# Fitting a nanobody to a helical surface of a DUSAM domain protein

The site on this DUSAM domain-containing protein from Cystobacterineae posed a problem of mixed chemistry. Its helices and N-terminus set hydrophobic side chains among acidic and basic ones, so a nanobody had to cover nonpolar surface while leaving nearby charges either solvated or paired.

Target sequence: MADELEWEPVRALARRVREGERLTLTAEVREMLERTAPEVGIGKADAAAALATAEKAEALLLECARRIKEGSDRIVDALYRAKRHRKAGDFDSARQEMREVLAIEVVPLYREIAEGQLEDMAEEP

Starting nanobody: QLQLVESGGGLVQAGGSMRLSCAASRNIEFYIVGWHRQAPGKQRELVAKIVLTVISYADSVKGRFTISRDNTKNTVYLQMNSLKVEDTAVYYCAAVSLASLEEYWGQGTQVTVSS

A model of the two together, with the target as the first chain:
Amino acid sequence: MADELEWEPVRALARRVREGERLTLTAEVREMLERTAPEVGIGKADAAAALATAEKAEALLLECARRIKEGSDRIVDALYRAKRHRKAGDFDSARQEMREVLAIEVVPLYREIAEGQLEDMAEEP
Amino acid sequence: QLQLVESGGGLVQAGGSMRLSCAASRNIEFYIVGWHRQAPGKQRELVAKIVLTVISYADSVKGRFTISRDNTKNTVYLQMNSLKVEDTAVYYCAAVSLASLEEYWGQGTQVTVSS
């Protein structure tokens, strides 16, 4: 079971790297990236390839953090827009907000949220 | 700032039931809320989580524990049935905002299952 509370170390390290720190590929960092990559939709083979060098591992770290942040912004904005549509009785537009997330979202959790919202609205007009 | 307060822990006999509550100081509709536990000498583990309609459980508790949410009370529950001695732990409520990705933790509540 994925634990999104374990994303803070990835996000914190990514912030340090963006501020100029060079990534040291310790065993701890390797394990963290191996765990996080599938949680953000990066396949095992791609993650393993990225861990071959510190430079590629740094790119993997930044990509994980980017997917988490951009996916968060995307799903939250979509949820608020869908909520406004539902309050106005416009369930077609509310469902469309979720479909637009699913068209581009790769992070499994954010996809599951959007899918669940569609299921929840399936019986609405 | 989000405050989380757990309640409902205590002593229970094996085979018994207990319900934990996690009361939030404000609306948690768009938060990932999870119950974690830490037994003596063990690492903390996620037991159950809920965000909107998405619910998941650790294999060790599937079929025995149920997570639920009442948004009108800003409260998340963990119903624990068929309790075992190995369920003995401090149970923590934790939440992550979908918007800010900031995390918040309660102080924990002790659950002790006696044989």
């Amino acid at each position: 079971m994925a634990d999104e509370l374990e994303w803070e170390p990835v996000r914190a390290l990514a912030r340090r790297v963006r501020e100029g720190e060079r990534l040291t590929l310790t065993a701890e960092v390797r394990e963290m990236l191996e765990r996080t990559a599938p949680e953000v939709g990066i396949g095992k083979a791609d993650a393993a390839a990225a861990l071959a060098t510190a430079e590629k591992a740094e790119a993997l770290l930044l990509e994980c953090a980017r997917r988490i942040k951009e996916g968060s912004d995307r799903i939250v904005d979509a949820l608020y827009r869908a909520k406004r549509h539902r309050k106005a009785g416009d369930f077609d537009s509310a469902r469309q907000e979720m479909r637009e997330v699913l068209a581009i979202e790769v992070v499994p959790l954010y996809r599951e949220i959007a899918e669940g919202q569609l299921e929840d609205m399936a019986e609405e007009p | 700032q989000l405050q989380l307060v757990e309640s409902g822990g205590g002593l229970v006999q094996a085979g018994g039931s207990m319900r934990l509550s996690c009361a939030a100081s404000r609306n948690i509709e768009f938060y990932i809320v999870g119950w974690h536990r830490q037994a003596p000498g063990k690492q903390r583990e996620l037991v159950a989580k809920i965000v909107l309609t998405v619910i998941s459980y650790a294999d060790s508790v599937k079929g025995r524990f149920t997570i639920s949410r009442d948004n009108t009370k800003n409260t998340v529950y963990l119903q624990m049935n068929s309790l075992k001695v190995e369920d003995t732990a401090v149970y923590y409520c934790a939440a992550v905002s979908l918007a800010s990705l900031e995390e918040y933790w309660g102080q924990g509540t002790q659950v002790t299952v006696s044989s």

All structures and binding effects described here were computed, and none was measured. Each mutant was made from the working design, meaning the best one up to that point. Residues are numbered sequentially along each chain, without an antibody numbering scheme.

## K49Y and L98Y

K49Y with L98Y appeared to impair predicted binding severely. In CDR2, Lys49 had formed a salt bridge with target Glu4, hydrogen-bonded to the Ala2 backbone and rested on Met1. In CDR3, Leu98 had lain against target Ile113, its backbone hydrogen-bonded to Ser72. The mutant could not be placed reliably, and either the lost charge or the added bulk could have been responsible.

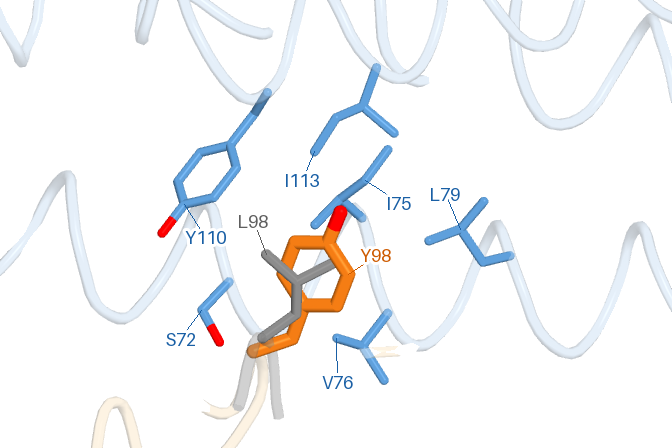
L98Y overlaid on the earlier pose, with the old side chain gray, the new one orange and target residues including Ser72 and Ile113 blue. Dashes in these pictures mark polar contacts in a single prediction; the discussion ignores those that don't recur across predictions.

## V96S and S100T

As far as predicted binding went, V96S with S100T was highly detrimental. Val96 in CDR3 had covered target Leu5, whereas serine found no stable partner. Thr100 gained a backbone hydrogen bond to target Arg11, but the nanobody shifted, separating its Ile32 from target Glu4 and its His36 from target Asp3 and Leu5. Losing hydrophobic cover was a plausible cause, though V96S was never tested alone.

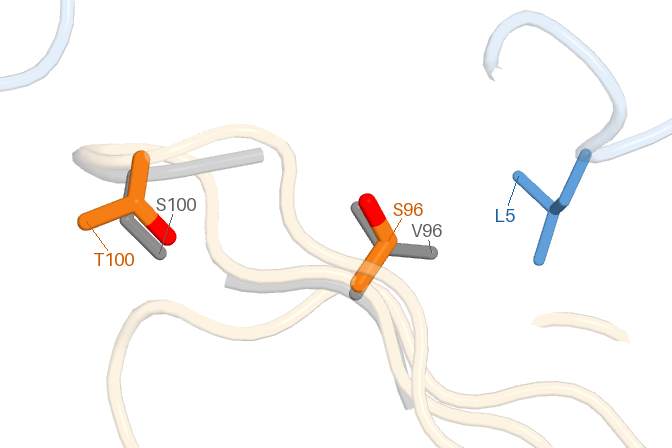
V96S and S100T, shown with target Leu5.

## L52G

The computed verdict on L52G was much weaker binding. Leu52 in CDR2 had leaned on target Leu79, and with glycine no dependable binding mode emerged. Removing the side chain probably cost that hydrophobic contact and may also have loosened the loop.

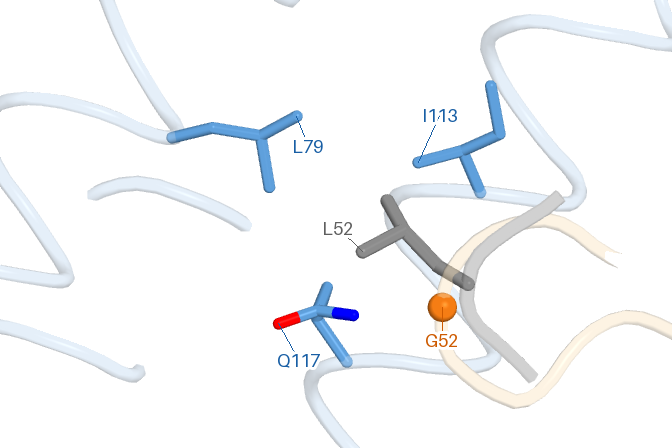
L52G beside target Leu79, Ile113 and Gln117.

## F30V

Predicted binding deteriorated sharply after F30V. The ring of Phe30 in CDR1 had spanned target Leu79 and Tyr80, and the valine mutant had no convincing placement. Valine is also hydrophobic, but was presumably too short to cover that patch.

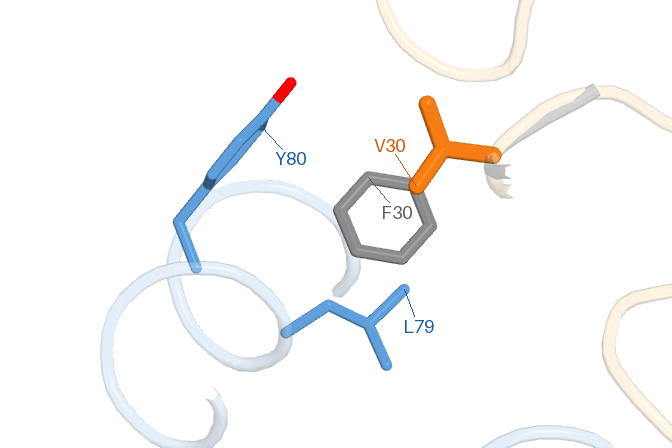
F30V overlaid on the earlier pose, with target Leu79 and Tyr80.

## A94F

A94F appeared to weaken modelled binding greatly. Ala94, at the base of CDR3, had only grazed target Leu5. With phenylalanine the complex became uncertain, suggesting that there was too little room for a ring.

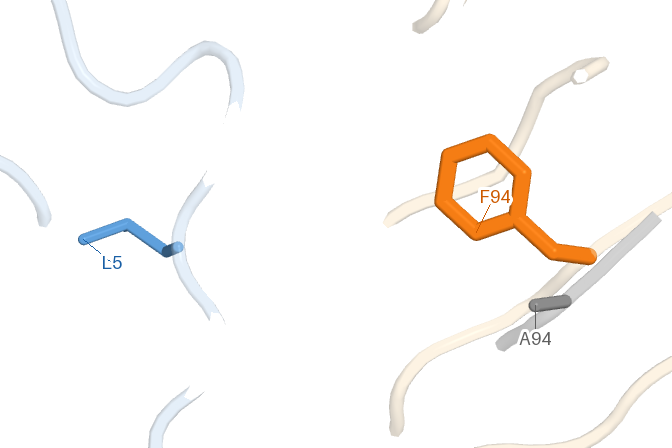
A94F next to target Leu5.

## Y57F

For predicted binding, Y57F was beneficial, and this mutant became the working design. With or without its hydroxyl, this CDR2 ring only brushed target Met1, while binder Glu103 lost its contact with target Leu5. The contacts did not explain the gain.

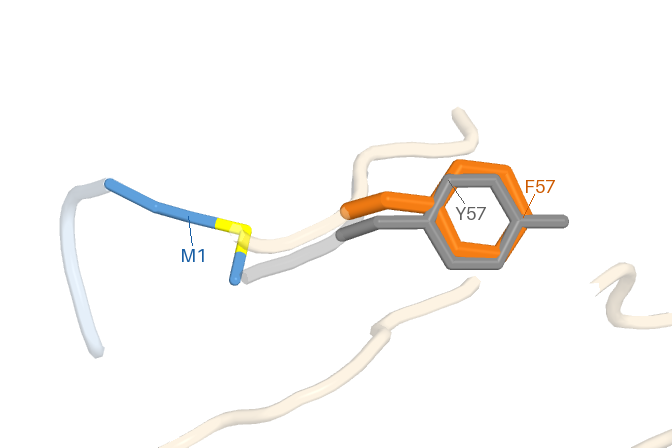
Y57F near target Met1.

## S56K and S100T

The verdict on S56K with S100T was improved predicted binding, and both were carried forward. Ser56 in CDR2 had scarcely reached target Met1, but lysine lay along it and formed a salt bridge with Glu112. Thr100, like the serine before it, hardly met target Arg11, and binder Glu103 regained target Leu5. The new charge pair was the likelier source of the gain, although the mutations were not separated.

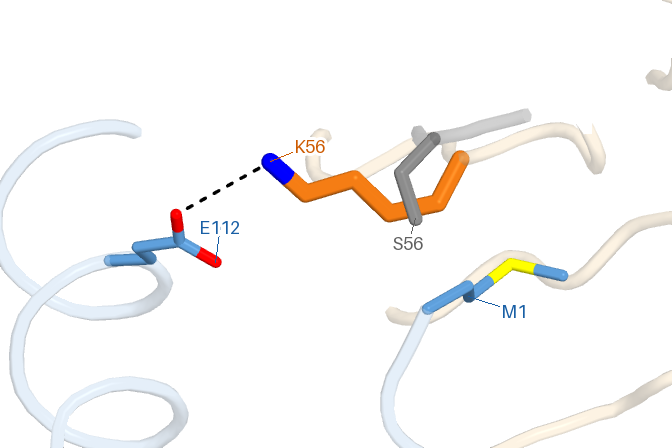
S56K with target Met1 and Glu112.

## K56W

Modelled binding fell steeply after K56W. Tryptophan kept the contact with target Met1 but could not replace the salt bridge to Glu112. Binder Leu46 and Lys49 also came away from Met1, and binder Ile32 moved from target Glu4 to Leu5. New contacts, including a salt bridge from binder Arg44 to target Glu6, evidently did not compensate.

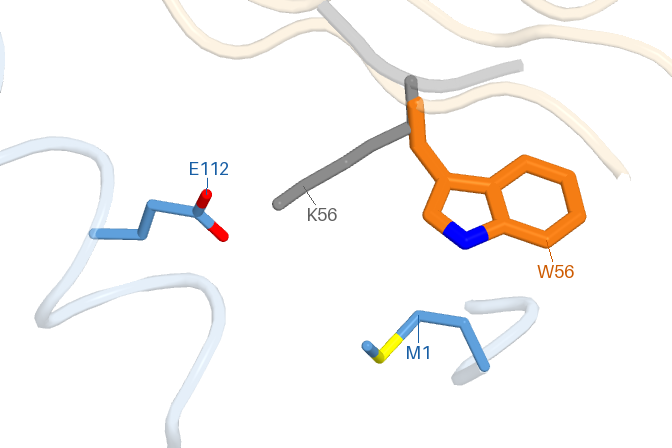
K56W alongside target Met1 and Glu112.

## I32Y and V51Y

Together, I32Y and V51Y appeared to damage predicted binding badly. Ile32 in CDR1 had sat against target Glu4 and Leu109, and Val51 in CDR2 against target Ile113. No reliable complex was found. The tyrosines may have crowded a close-fitting region, though neither could be blamed individually.

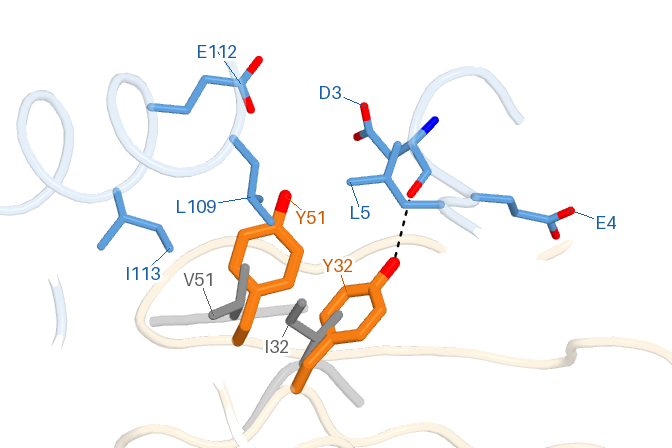
I32Y and V51Y among target residues including Glu4, Leu109 and Ile113.

## F57N

In terms of predicted binding, F57N was neutral, and Phe57 stayed. Asparagine made the same glancing contact with target Met1 as the ring had, suggesting that the interface did not need an aromatic residue there.

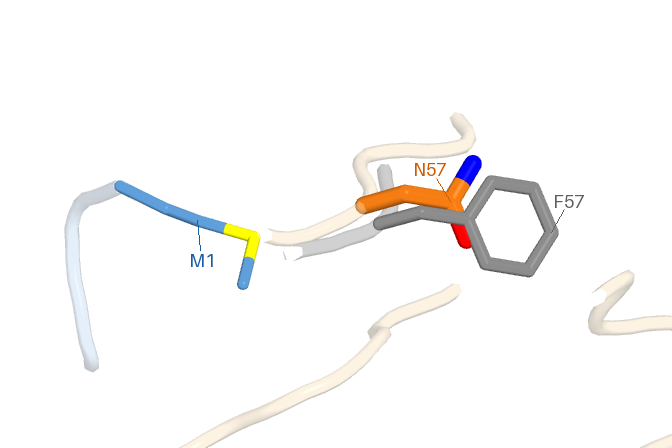
F57N beside target Met1.

## A99M

For A99M, the computed verdict was far poorer binding. The methyl group of Ala99 in CDR3 had fitted against target Val76, and the mutant found no well-defined orientation. The loop probably ran too close to the helix to accommodate methionine.

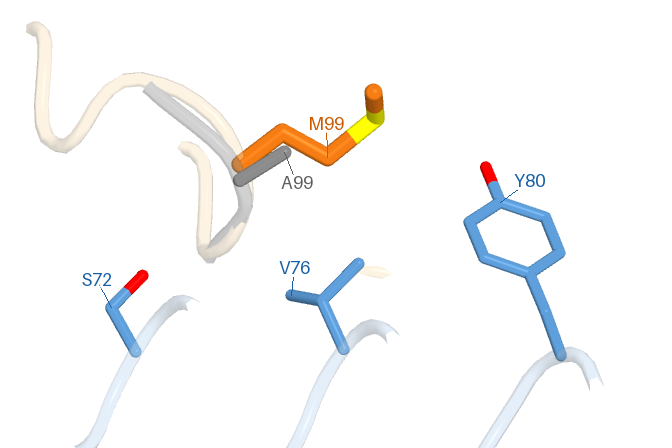
A99M with target Ser72, Val76 and Tyr80.

## V51W

Predicted binding deteriorated greatly after V51W. Valine had fitted against target Ile113, whereas tryptophan left the nanobody without a trustworthy placement. This single mutation supported the idea that position 51 had little room for a ring, consistent with the earlier double tyrosine mutant.

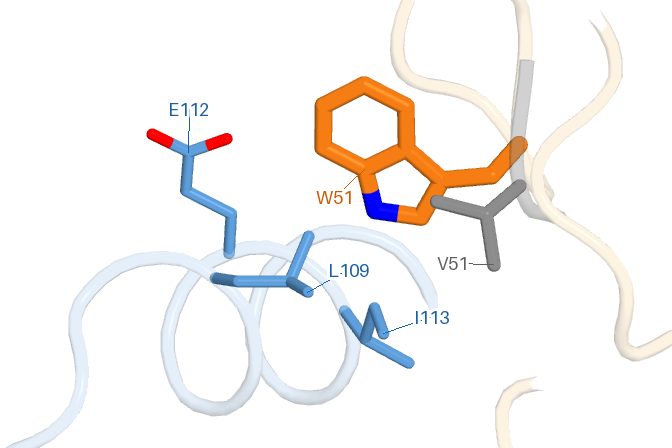
V51W near target Leu109, Glu112 and Ile113.

## F57Y

The reversion F57Y appeared to leave predicted binding essentially unchanged, and Phe57 was retained. Both rings only skimmed target Met1. The earlier advantage of phenylalanine may therefore have depended on the surrounding sequence, or reflected variation in the predictions.

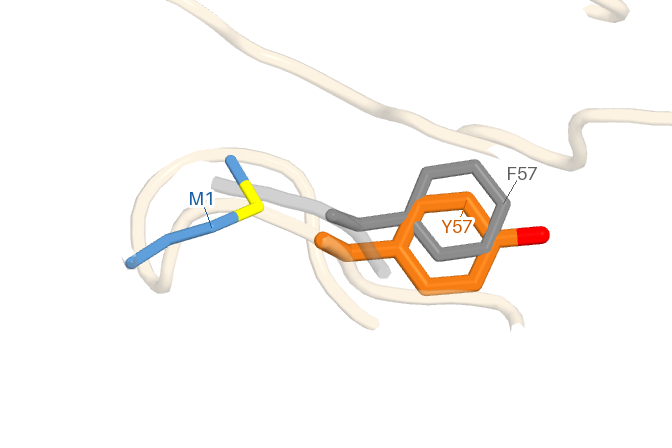
F57Y shown with target Met1.

## V54Y and E103Y

As far as modelled binding went, V54Y with E103Y was neutral, and neither was kept. In CDR2, Tyr54 retained valine's contact with target Glu112 but exchanged Ile113 for Leu109. In CDR3, Tyr103 still lay against target Leu5 and Glu8, now without a negative charge beside Glu8. Binder Lys56, however, lost its salt bridge to Glu112, so a gain and a loss may have cancelled.

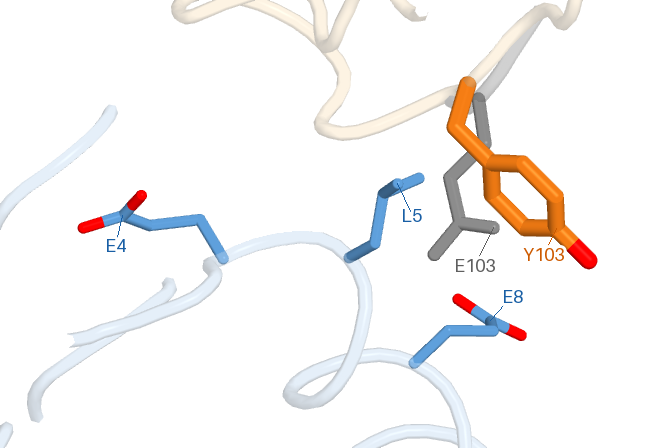
E103Y with target Glu4, Leu5 and Glu8.

## F30L

The prediction for F30L was weaker binding. Leucine barely reached target Leu79 and lost the contact that phenylalanine had made with Tyr80. The neighbouring salt bridge between binder Glu29 and target Lys83 also disappeared. Taken with F30V, this suggested that the patch favored the breadth of a ring over hydrophobicity alone.

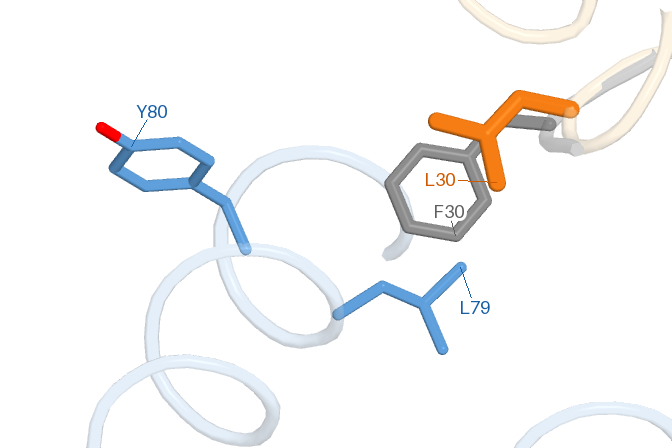
F30L beside target Leu79 and Tyr80.

## L101E

Computed binding dropped sharply after L101E. Leu101 in CDR3 had nestled among target Arg11, Ile68 and Ser72. Glutamate formed a salt bridge with Arg11 but gave up the other two residues. Binder Leu46 and Lys49 also lost target Met1, and binder Leu98 lost target Ile113. A charge pair was apparently a poor substitute for the fit of leucine.

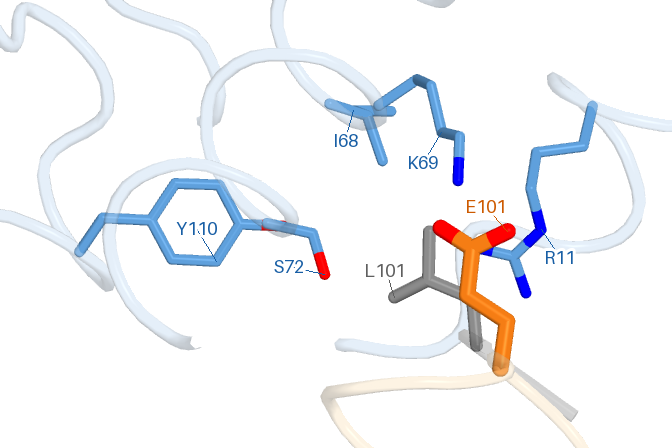
L101E among target residues including Arg11, Ile68 and Ser72.

## V96D

V96D appeared to impair predicted binding profoundly. It put a carboxylate where valine had met target Leu5, and no credible complex resulted. Burying a charge against leucine is costly, and since the serine-containing mutant had also fared badly, position 96 seemed to need a nonpolar side chain.

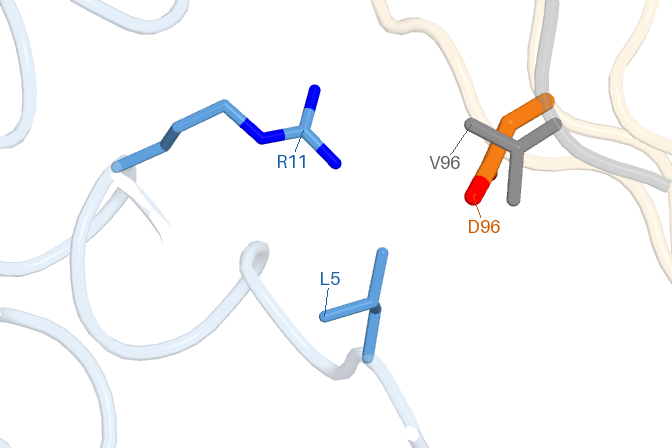
V96D near target Leu5 and Arg11.

## E103T

For modelled binding, E103T was beneficial, and it joined the working design. Glu103 had held its negative charge close to target Glu8. Threonine kept the contacts with Leu5 and Glu8 and added a hydrogen bond to the latter, while binder Val96 gained contact with target Glu4. Exchanging repulsion for a hydrogen bond probably explained the gain. Unlike the mutant containing Tyr103, this one also preserved the Lys56 salt bridge.

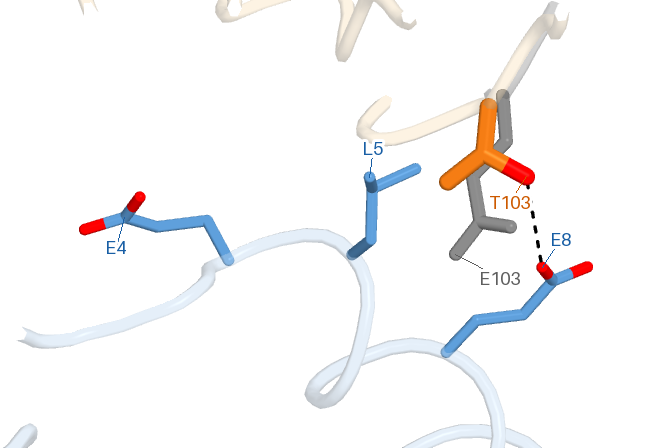
E103T with target Glu4, Leu5 and Glu8.

## L52W

The verdict on L52W was that predicted binding held steady, so Leu52 remained. Tryptophan kept the contact with target Leu79 and extended to Gln117. Meanwhile, binder Phe30 traded target Tyr80 for Val76, and binder Thr53 lost target Asp120. Position 52 thus seemed to tolerate extra bulk without profiting from it.

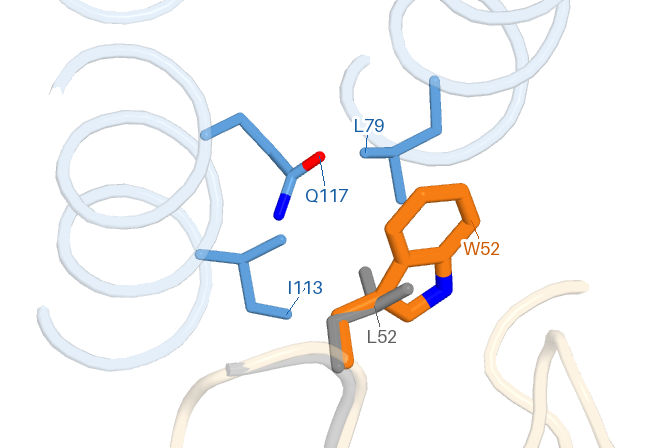
L52W beside target Leu79, Ile113 and Gln117.

## S56K, Y57F, S100T and E103T together

The best design overall carried S56K, Y57F, S100T and E103T. It was predicted to bind far better than the starting nanobody, and its interface was modelled with confidence.

Final nanobody: QLQLVESGGGLVQAGGSMRLSCAASRNIEFYIVGWHRQAPGKQRELVAKIVLTVIKFADSVKGRFTISRDNTKNTVYLQMNSLKVEDTAVYYCAAVSLATLETYWGQGTQVTVSS

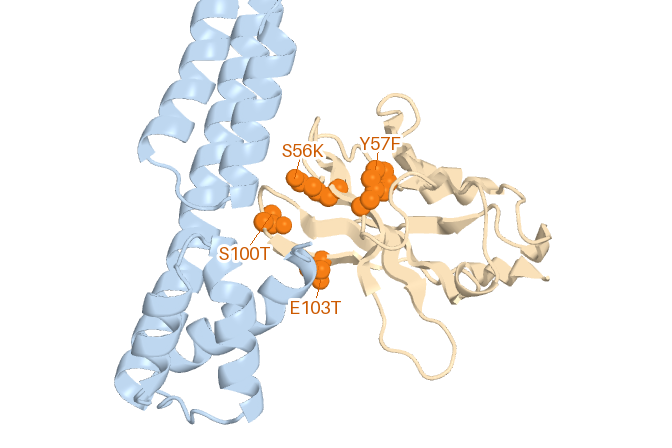
The final complex, with the target pale blue, the binder pale orange and the side chains that differ from the start as orange spheres.

## What the target wanted from a binder

The predictions favored hydrophobic side chains sized to their places on the helices. These were aromatic Phe30 on target Leu79 and Tyr80, leucine or tryptophan at position 52 on target Leu79, Val96 on target Leu5, and Leu101 against target Arg11, Ile68 and Ser72. Compact residues were preferred at binder positions 51, 94 and 99, facing target Ile113, Leu5 and Val76 respectively. Binder Ile32, Lys49 and Leu98 also looked worth keeping, although they were mutated only in pairs.

Around these contacts, the predictions favored partners for the target's acidic residues: lysine at binder position 56 for Glu112, and a neutral hydrogen-bond donor such as threonine at 103 for Glu8. Position 57 was permissive in the later designs. The changes to avoid were shrinking the hydrophobic anchors, enlarging the compact residues, and putting acidic side chains in place of Val96 or Leu101, even where a salt bridge could form.